Scientist: The target is the DUF469 domain-containing protein from the Telluria group.

Its sequence is: MSRSHHRANRRQRKKMHLGEFQELGFMVDAKLAAGQDEAQRDSLLYRFLLEAIEANGLAFGGGMNSDFSGFVVSDKAYGKVEERHRELVRAWLEGQDALQQVQVGELRDAWYGWG

The starting nanobody is: QVQLQESGGGLVQAGGSLRLSCAASGGIFSSLRLAWFRQAPGKAREFAAGIGRSGSSTDYEDSVKGRFTISRDNAKNTMYLQMNSLKPEDTAVYYCAAVDSIGDGDDGFAIFKIYWGKGTQVTVSS

Structure prediction before any mutation:
């Protein structure tokens, strides 16, 4: 965390996503079990987005050629992503028989912490 | 940005049929993963039927299997839900949903964005 954060006024902190306006996120990774057809895979994705992500005020961006590999952040500007969100998402993913090798990363700064 | 508009809802007696339509704009329709969800009064929005990008693969929630048929016409940018043998428990607001997986030009990266229509009311009287 930069030492300049202590000197920024509220408007500056909001614009730069610092202090009380910091946005956190976490990585997720899970693999589909063998034998899923296209529609069953897509049904899992729809349900993940609705039940685990949108229902908890979250948003998901995918990556690395996996349907469930990517990052989770708040769906609101300056919203709070907390440890409970990690636990909810992990529980949802681990509850799916069609998903394997579930991994949920630590909370990281969504703007400055990925790089 | 994908925009979705449902139509075809209404009041129907038990045993009857309705056909819902969902017109999509603002994206590449053939690349969209498409589904119908429904929300009964006082309940969470739940998956009803889904269809793959080619239209050849479908999935259904158990309570609608054999009665509902999802289809898509990529030339008309429209998804359909044919609902037959309707029951009072099918009463709900039906929502069209689309998931767009747009790459940022790099291999292996996709952004999953879910888009919702405004919903269409289906009421099945006993």

All effects on binding are estimated from computed structures, and none has been tested experimentally.

What happens when the binder takes L34F in CDR1, G52R in CDR2 and A110H in CDR3 together?

Colleague: The combination is computed to be unfavorable, so the starting design remains our reference, the best so far. Originally, binder L34 and A110 use their backbones to hydrogen-bond with target Y46 and G62, respectively, while G52 grazes target E38 and D42. The variant cannot be placed reliably, so its contacts are unknown, and no single substitution can be blamed.

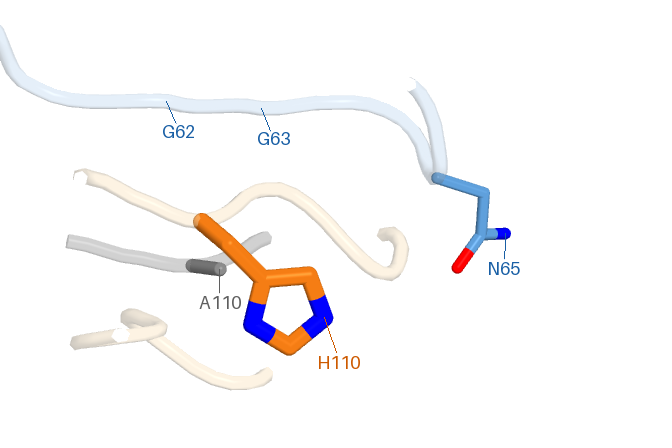
A110H laid onto the earlier pose, with the old side chain gray, the new one orange, and target G62, G63 and N65 blue. These views use one predicted model apiece and draw its polar contacts as dashes; some don't hold up in repeat predictions, and the text doesn't count them.

Scientist: What about S54M in CDR2?

Colleague: It is computed to be neutral, and the reference stands. Serine brushes target E38, whereas methionine finds no lasting partner for its longer, nonpolar side chain. Binder I114 gains contact with target E54, without evident benefit.

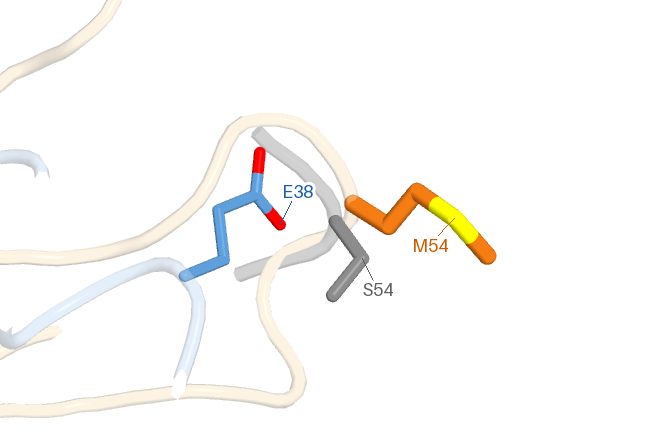
S54M beside target E38.

Scientist: And I111D in CDR3?

Colleague: The prediction is essentially unchanged, so isoleucine stays. It has no consistent target contact here, and aspartate only skims target F60 and G61, neither of which offers a complementary charge. Elsewhere, binder R33 gains a backbone hydrogen bond to target Y46, while F109 loses its packing against target G62.

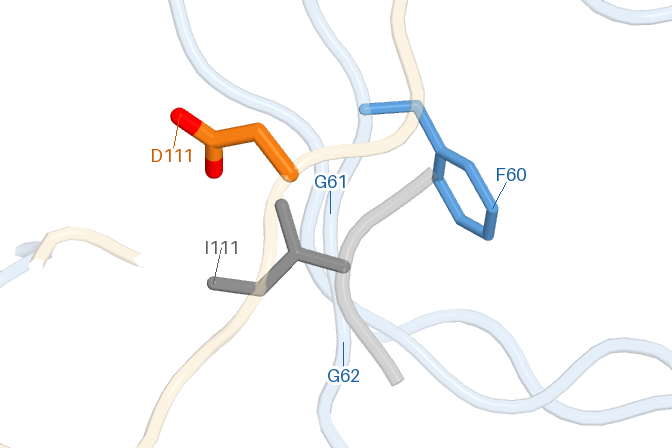
I111D with target F60, G61 and G62.

Scientist: How does S57G in CDR2 fare alongside G108D and A110R in CDR3?

Colleague: Together they are computed to be neutral, and none is kept. Binder positions 57 and 108 lose their hydrogen bonds to the backbones of target A39 and M64. Arginine at 110 preserves the bond to target G62, plausibly because that bond joins two backbones. New contacts from binder F112 to target G61 and from I114 to target E54 may offset the losses.

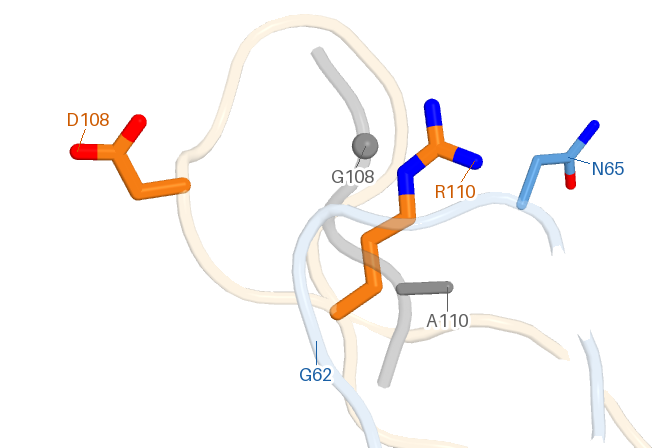
A110R and G108D near target G62 and N65, with the old binder laid onto the new pose.

Scientist: What does G105E do in CDR3?

Colleague: It is computed to be strongly favorable, and this design becomes the reference. Glycine has no regular partner, while glutamate lightly touches target G62, G63 and N65, where a strand runs into a loop. Binder F112 also gains packing against target G61, and F109 loses it against G62. These small changes don't explain so large a gain, though replacing a flexible glycine might help settle CDR3.

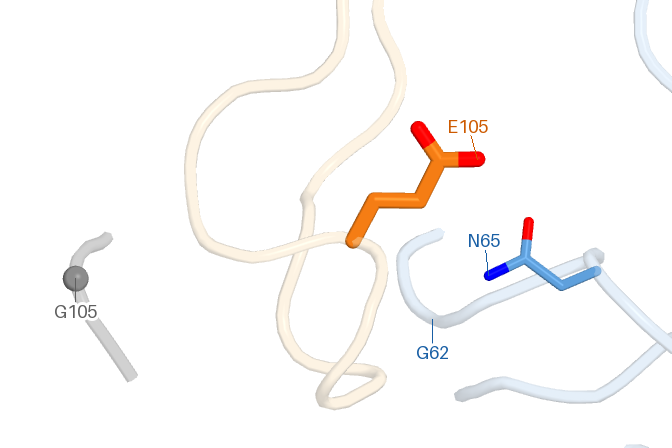
G105E near target G62 and N65, with the old binder laid onto the new pose.

Scientist: What about D106N, next door?

Colleague: That design is computed to be level with the reference, so aspartate stays. Its hydrogen bond to target N65 disappears with asparagine, while binder F37 picks up target R47 and I114 picks up target Y46. Either the bond contributes little or those contacts compensate.

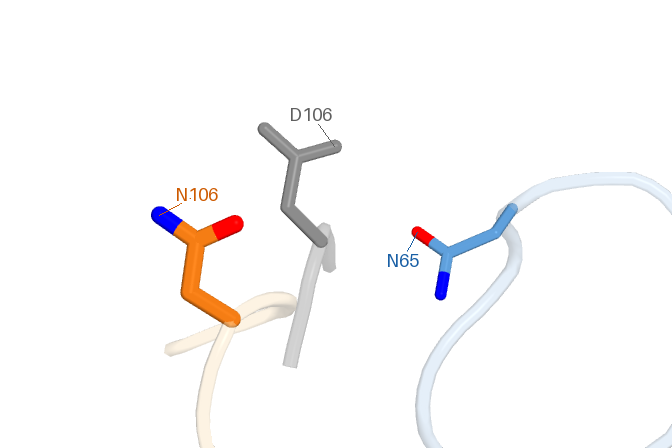
D106N beside target N65.

Scientist: And F109L, further along CDR3?

Colleague: No appreciable change is predicted, and it isn't adopted. Phenylalanine and leucine both make only glancing contact with target G62, suggesting that the aromatic ring adds little in this reference.

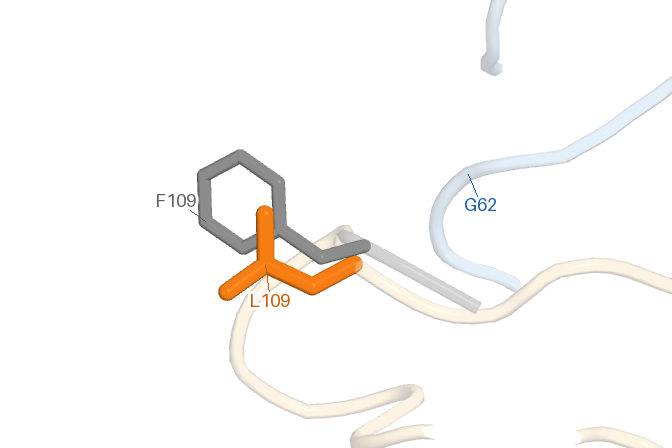
F109L with target G62.

Scientist: Back in CDR2, what comes of R53F?

Colleague: It is computed to be neutral, leaving the reference as it is. Arginine forms a salt bridge with target E38, which phenylalanine merely brushes. The bridge seems dispensable, perhaps because pairing two charges often only just repays the cost of drawing them away from water.

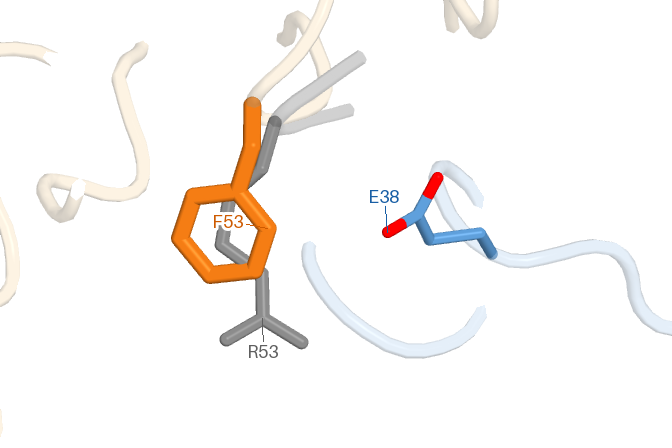
R53F beside target E38.

Scientist: What if the neighboring position takes S54H?

Colleague: The computed result is about the same, so serine stays. It has no persistent contact in this reference, and histidine only just reaches target E38. As with methionine, a larger side chain seems to find little to hold here.

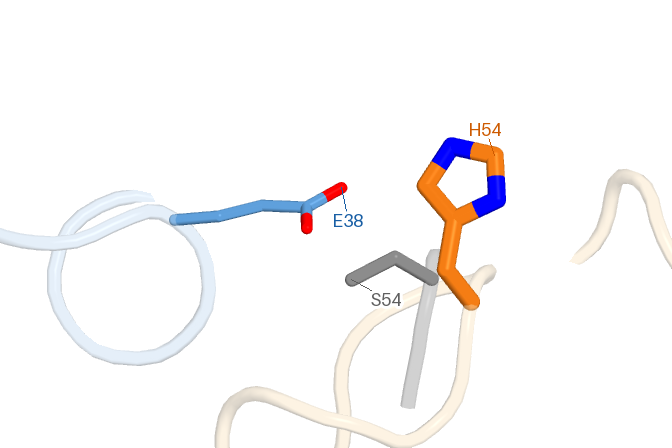
S54H with target E38.

Scientist: How about G52R and S57D in CDR2, with E105M in CDR3?

Colleague: This design is computed to be strongly unfavorable and is set aside. In the reference, binder G52 grazes target D42, S57 hydrogen-bonds to the backbone of target A39, and E105 skims target G62, G63 and N65. The variant has no dependable placement to compare with that. Aspartate near the target's acidic D37, E38 and D42 could be costly, as could losing the binder's glutamate, but the effects can't be separated.

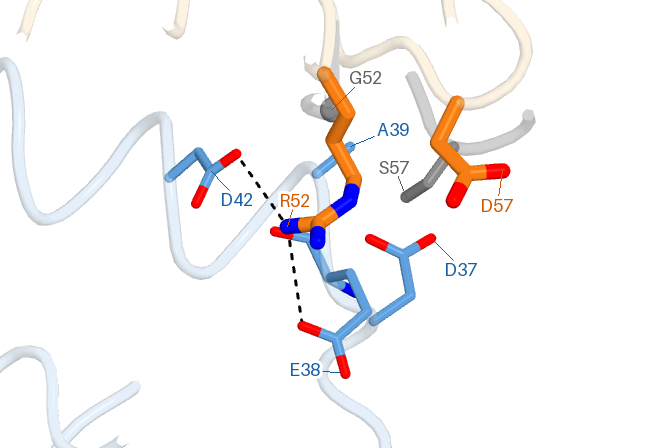
G52R and S57D with target D37, E38, A39 and D42.

Scientist: And G52R with the CDR3 substitutions A110S and I114Y?

Colleague: That set is also computed to be strongly unfavorable, and the reference holds. Before the change, binder G52 lightly touches target D42, A110 pairs with the backbone of target G62, and I114 rests against target L49 and E54. Afterward, the pose is too uncertain to read. Tyrosine might be too bulky at 114, but this design doesn't isolate it.

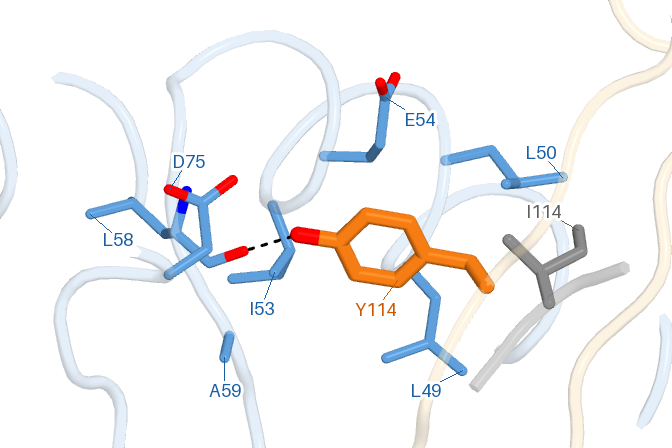
I114Y among target L49, L50, I53, E54, L58, A59 and D75.

Scientist: What does E105D do on its own?

Colleague: It is computed to be unfavorable, so glutamate stays. Aspartate keeps the charge but is one methylene shorter, and the light contacts with target G62, G63 and N65 vanish. Reach may therefore matter, since neither negative charge nor simply replacing glycine appears to account for glutamate's full advantage.

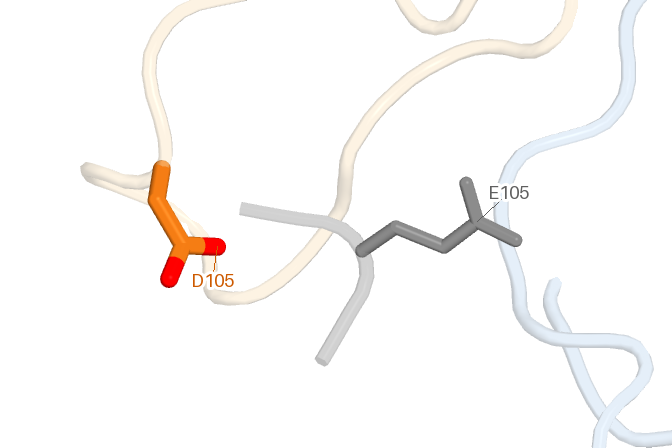
E105D with the old binder laid onto the new pose and no target residue close enough to draw.

Scientist: What about G50A in CDR2?

Colleague: The computed effect is unfavorable, and glycine is retained. Glycine scarcely meets target Y46, whereas alanine sits against it. Binder R33 gains a backbone hydrogen bond to that tyrosine, but framework F47 loses its packing there. The added methyl group may displace a more valuable contact between aromatic residues.

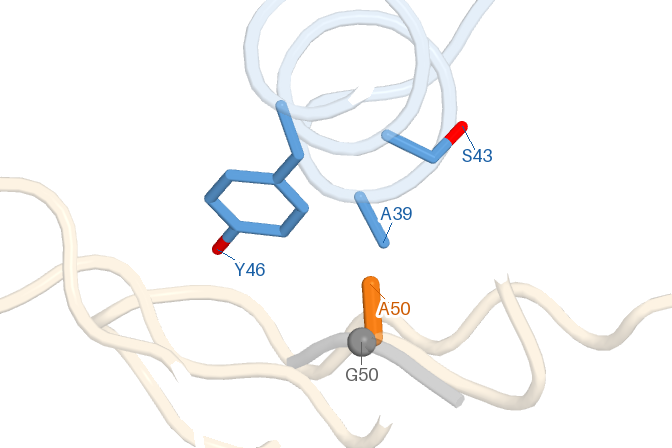
G50A with target A39, S43 and Y46.

Scientist: How does G52R fare alone?

Colleague: By itself it is computed to be neutral, and it isn't carried forward. Glycine's faint contact with target D42 gives way to a salt bridge with target E38, for no net gain. Arginine is thus tolerated, so the setbacks in the combined designs probably involve its companion substitutions, alone or together with it.

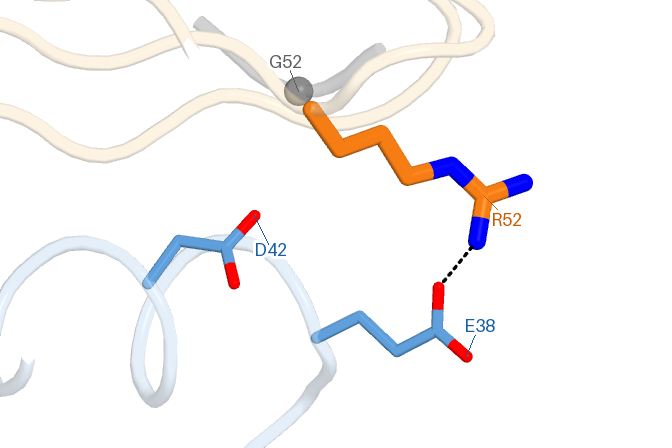
G52R beside target E38 and D42.

Scientist: And G52I at the same position?

Colleague: Isoleucine is computed to be favorable, giving a new reference that also carries G105E. Where glycine only grazes target D42, isoleucine nestles against target E38 and A39 at the start of a helix. Its branched, nonpolar side chain plausibly suits alanine's methyl group and glutamate's carbon stem. Even on this acidic patch, close packing seems more useful than arginine's complementary charge.

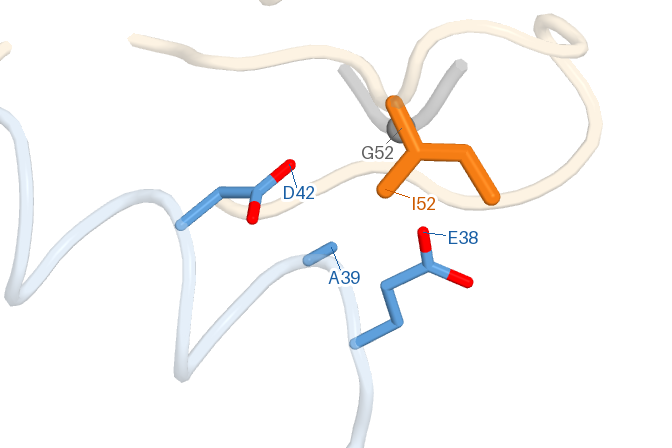
G52I with target E38, A39 and D42.

Scientist: What happens with D107S in CDR3?

Colleague: The prediction hardly moves, so the reference keeps aspartate. Neither residue holds a contact with the target, which fits the indifference to losing this charge.

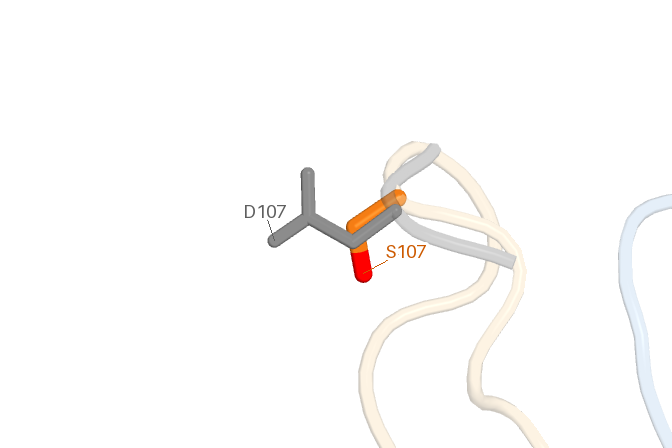
D107S, with no target residue near enough to draw.

Scientist: What about I28T in CDR1 together with S101A and I114L in CDR3?

Colleague: The trio is computed to be favorable, and all three enter the reference. Positions 28 and 101 have no sustained target contact before or after. At 114, isoleucine lies against target L49 and E54, while leucine lies against L49 and L50, and both make a backbone hydrogen bond to E54. Leucine's different branching may fit that hydrophobic pair better, but the other substitutions could act through loop shape, so the credit belongs to the set.

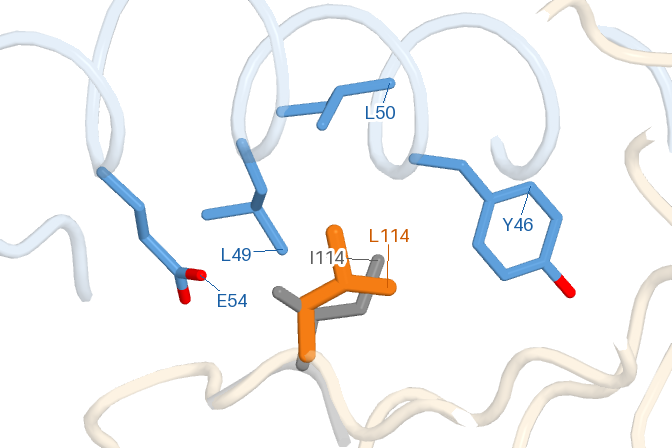
I114L with target Y46, L49, L50 and E54.

Scientist: Which design comes out best overall?

Colleague: The one carrying I28T, G52I, S101A, G105E and I114L. Relative to the start, it is computed to be strongly favorable, and its interface is predicted with confidence.

Its sequence is: QVQLQESGGGLVQAGGSLRLSCAASGGTFSSLRLAWFRQAPGKAREFAAGIIRSGSSTDYEDSVKGRFTISRDNAKNTMYLQMNSLKPEDTAVYYCAAVDAIGDEDDGFAIFKLYWGKGTQVTVSS

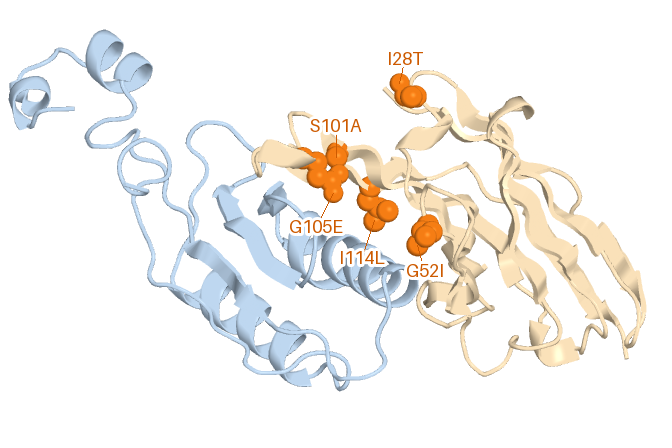
The whole final complex, with the target pale blue, the binder pale orange and the side chains that differ from the start as orange spheres.

Scientist: So what does this target want from a binder?

Colleague: The predictions favor a nonpolar surface over the target's helical Y46, L49 and L50. Binder A35, F37, F47 and V99 gather around Y46, which also hydrogen-bonds to the backbone of binder L34. Binder V99 and L114 cover L49, while F37, L114 and W116 cover L50. Binder F112 links this helix to the target's strand at F60 to G62, and I111 meets target F71. The backbones of binder A110 and F112 pair with that strand.

Polar contacts border this core. Binder R33 forms a salt bridge with target D42, although it sits near the like charge of target R41. Binder S57 and D59 hydrogen-bond to target D37 and S43, respectively. Most of these core and border positions are never varied alone, so their importance is inferred from the modeled contacts.

The clearest predicted preferences in the binder are isoleucine at 52, glutamate over glycine or aspartate at 105, and glycine at 50. Leucine at 114 is supported as part of a group. Little is expected from the substitutions tried at 53, 54, 106, 107, 109 and 111, or from adding a salt bridge to target E38. The predictions argue against crowding target Y46 from position 50, shortening the side chain at 105, and combining G52R with L34F and A110H, with S57D and E105M, or with A110S and I114Y.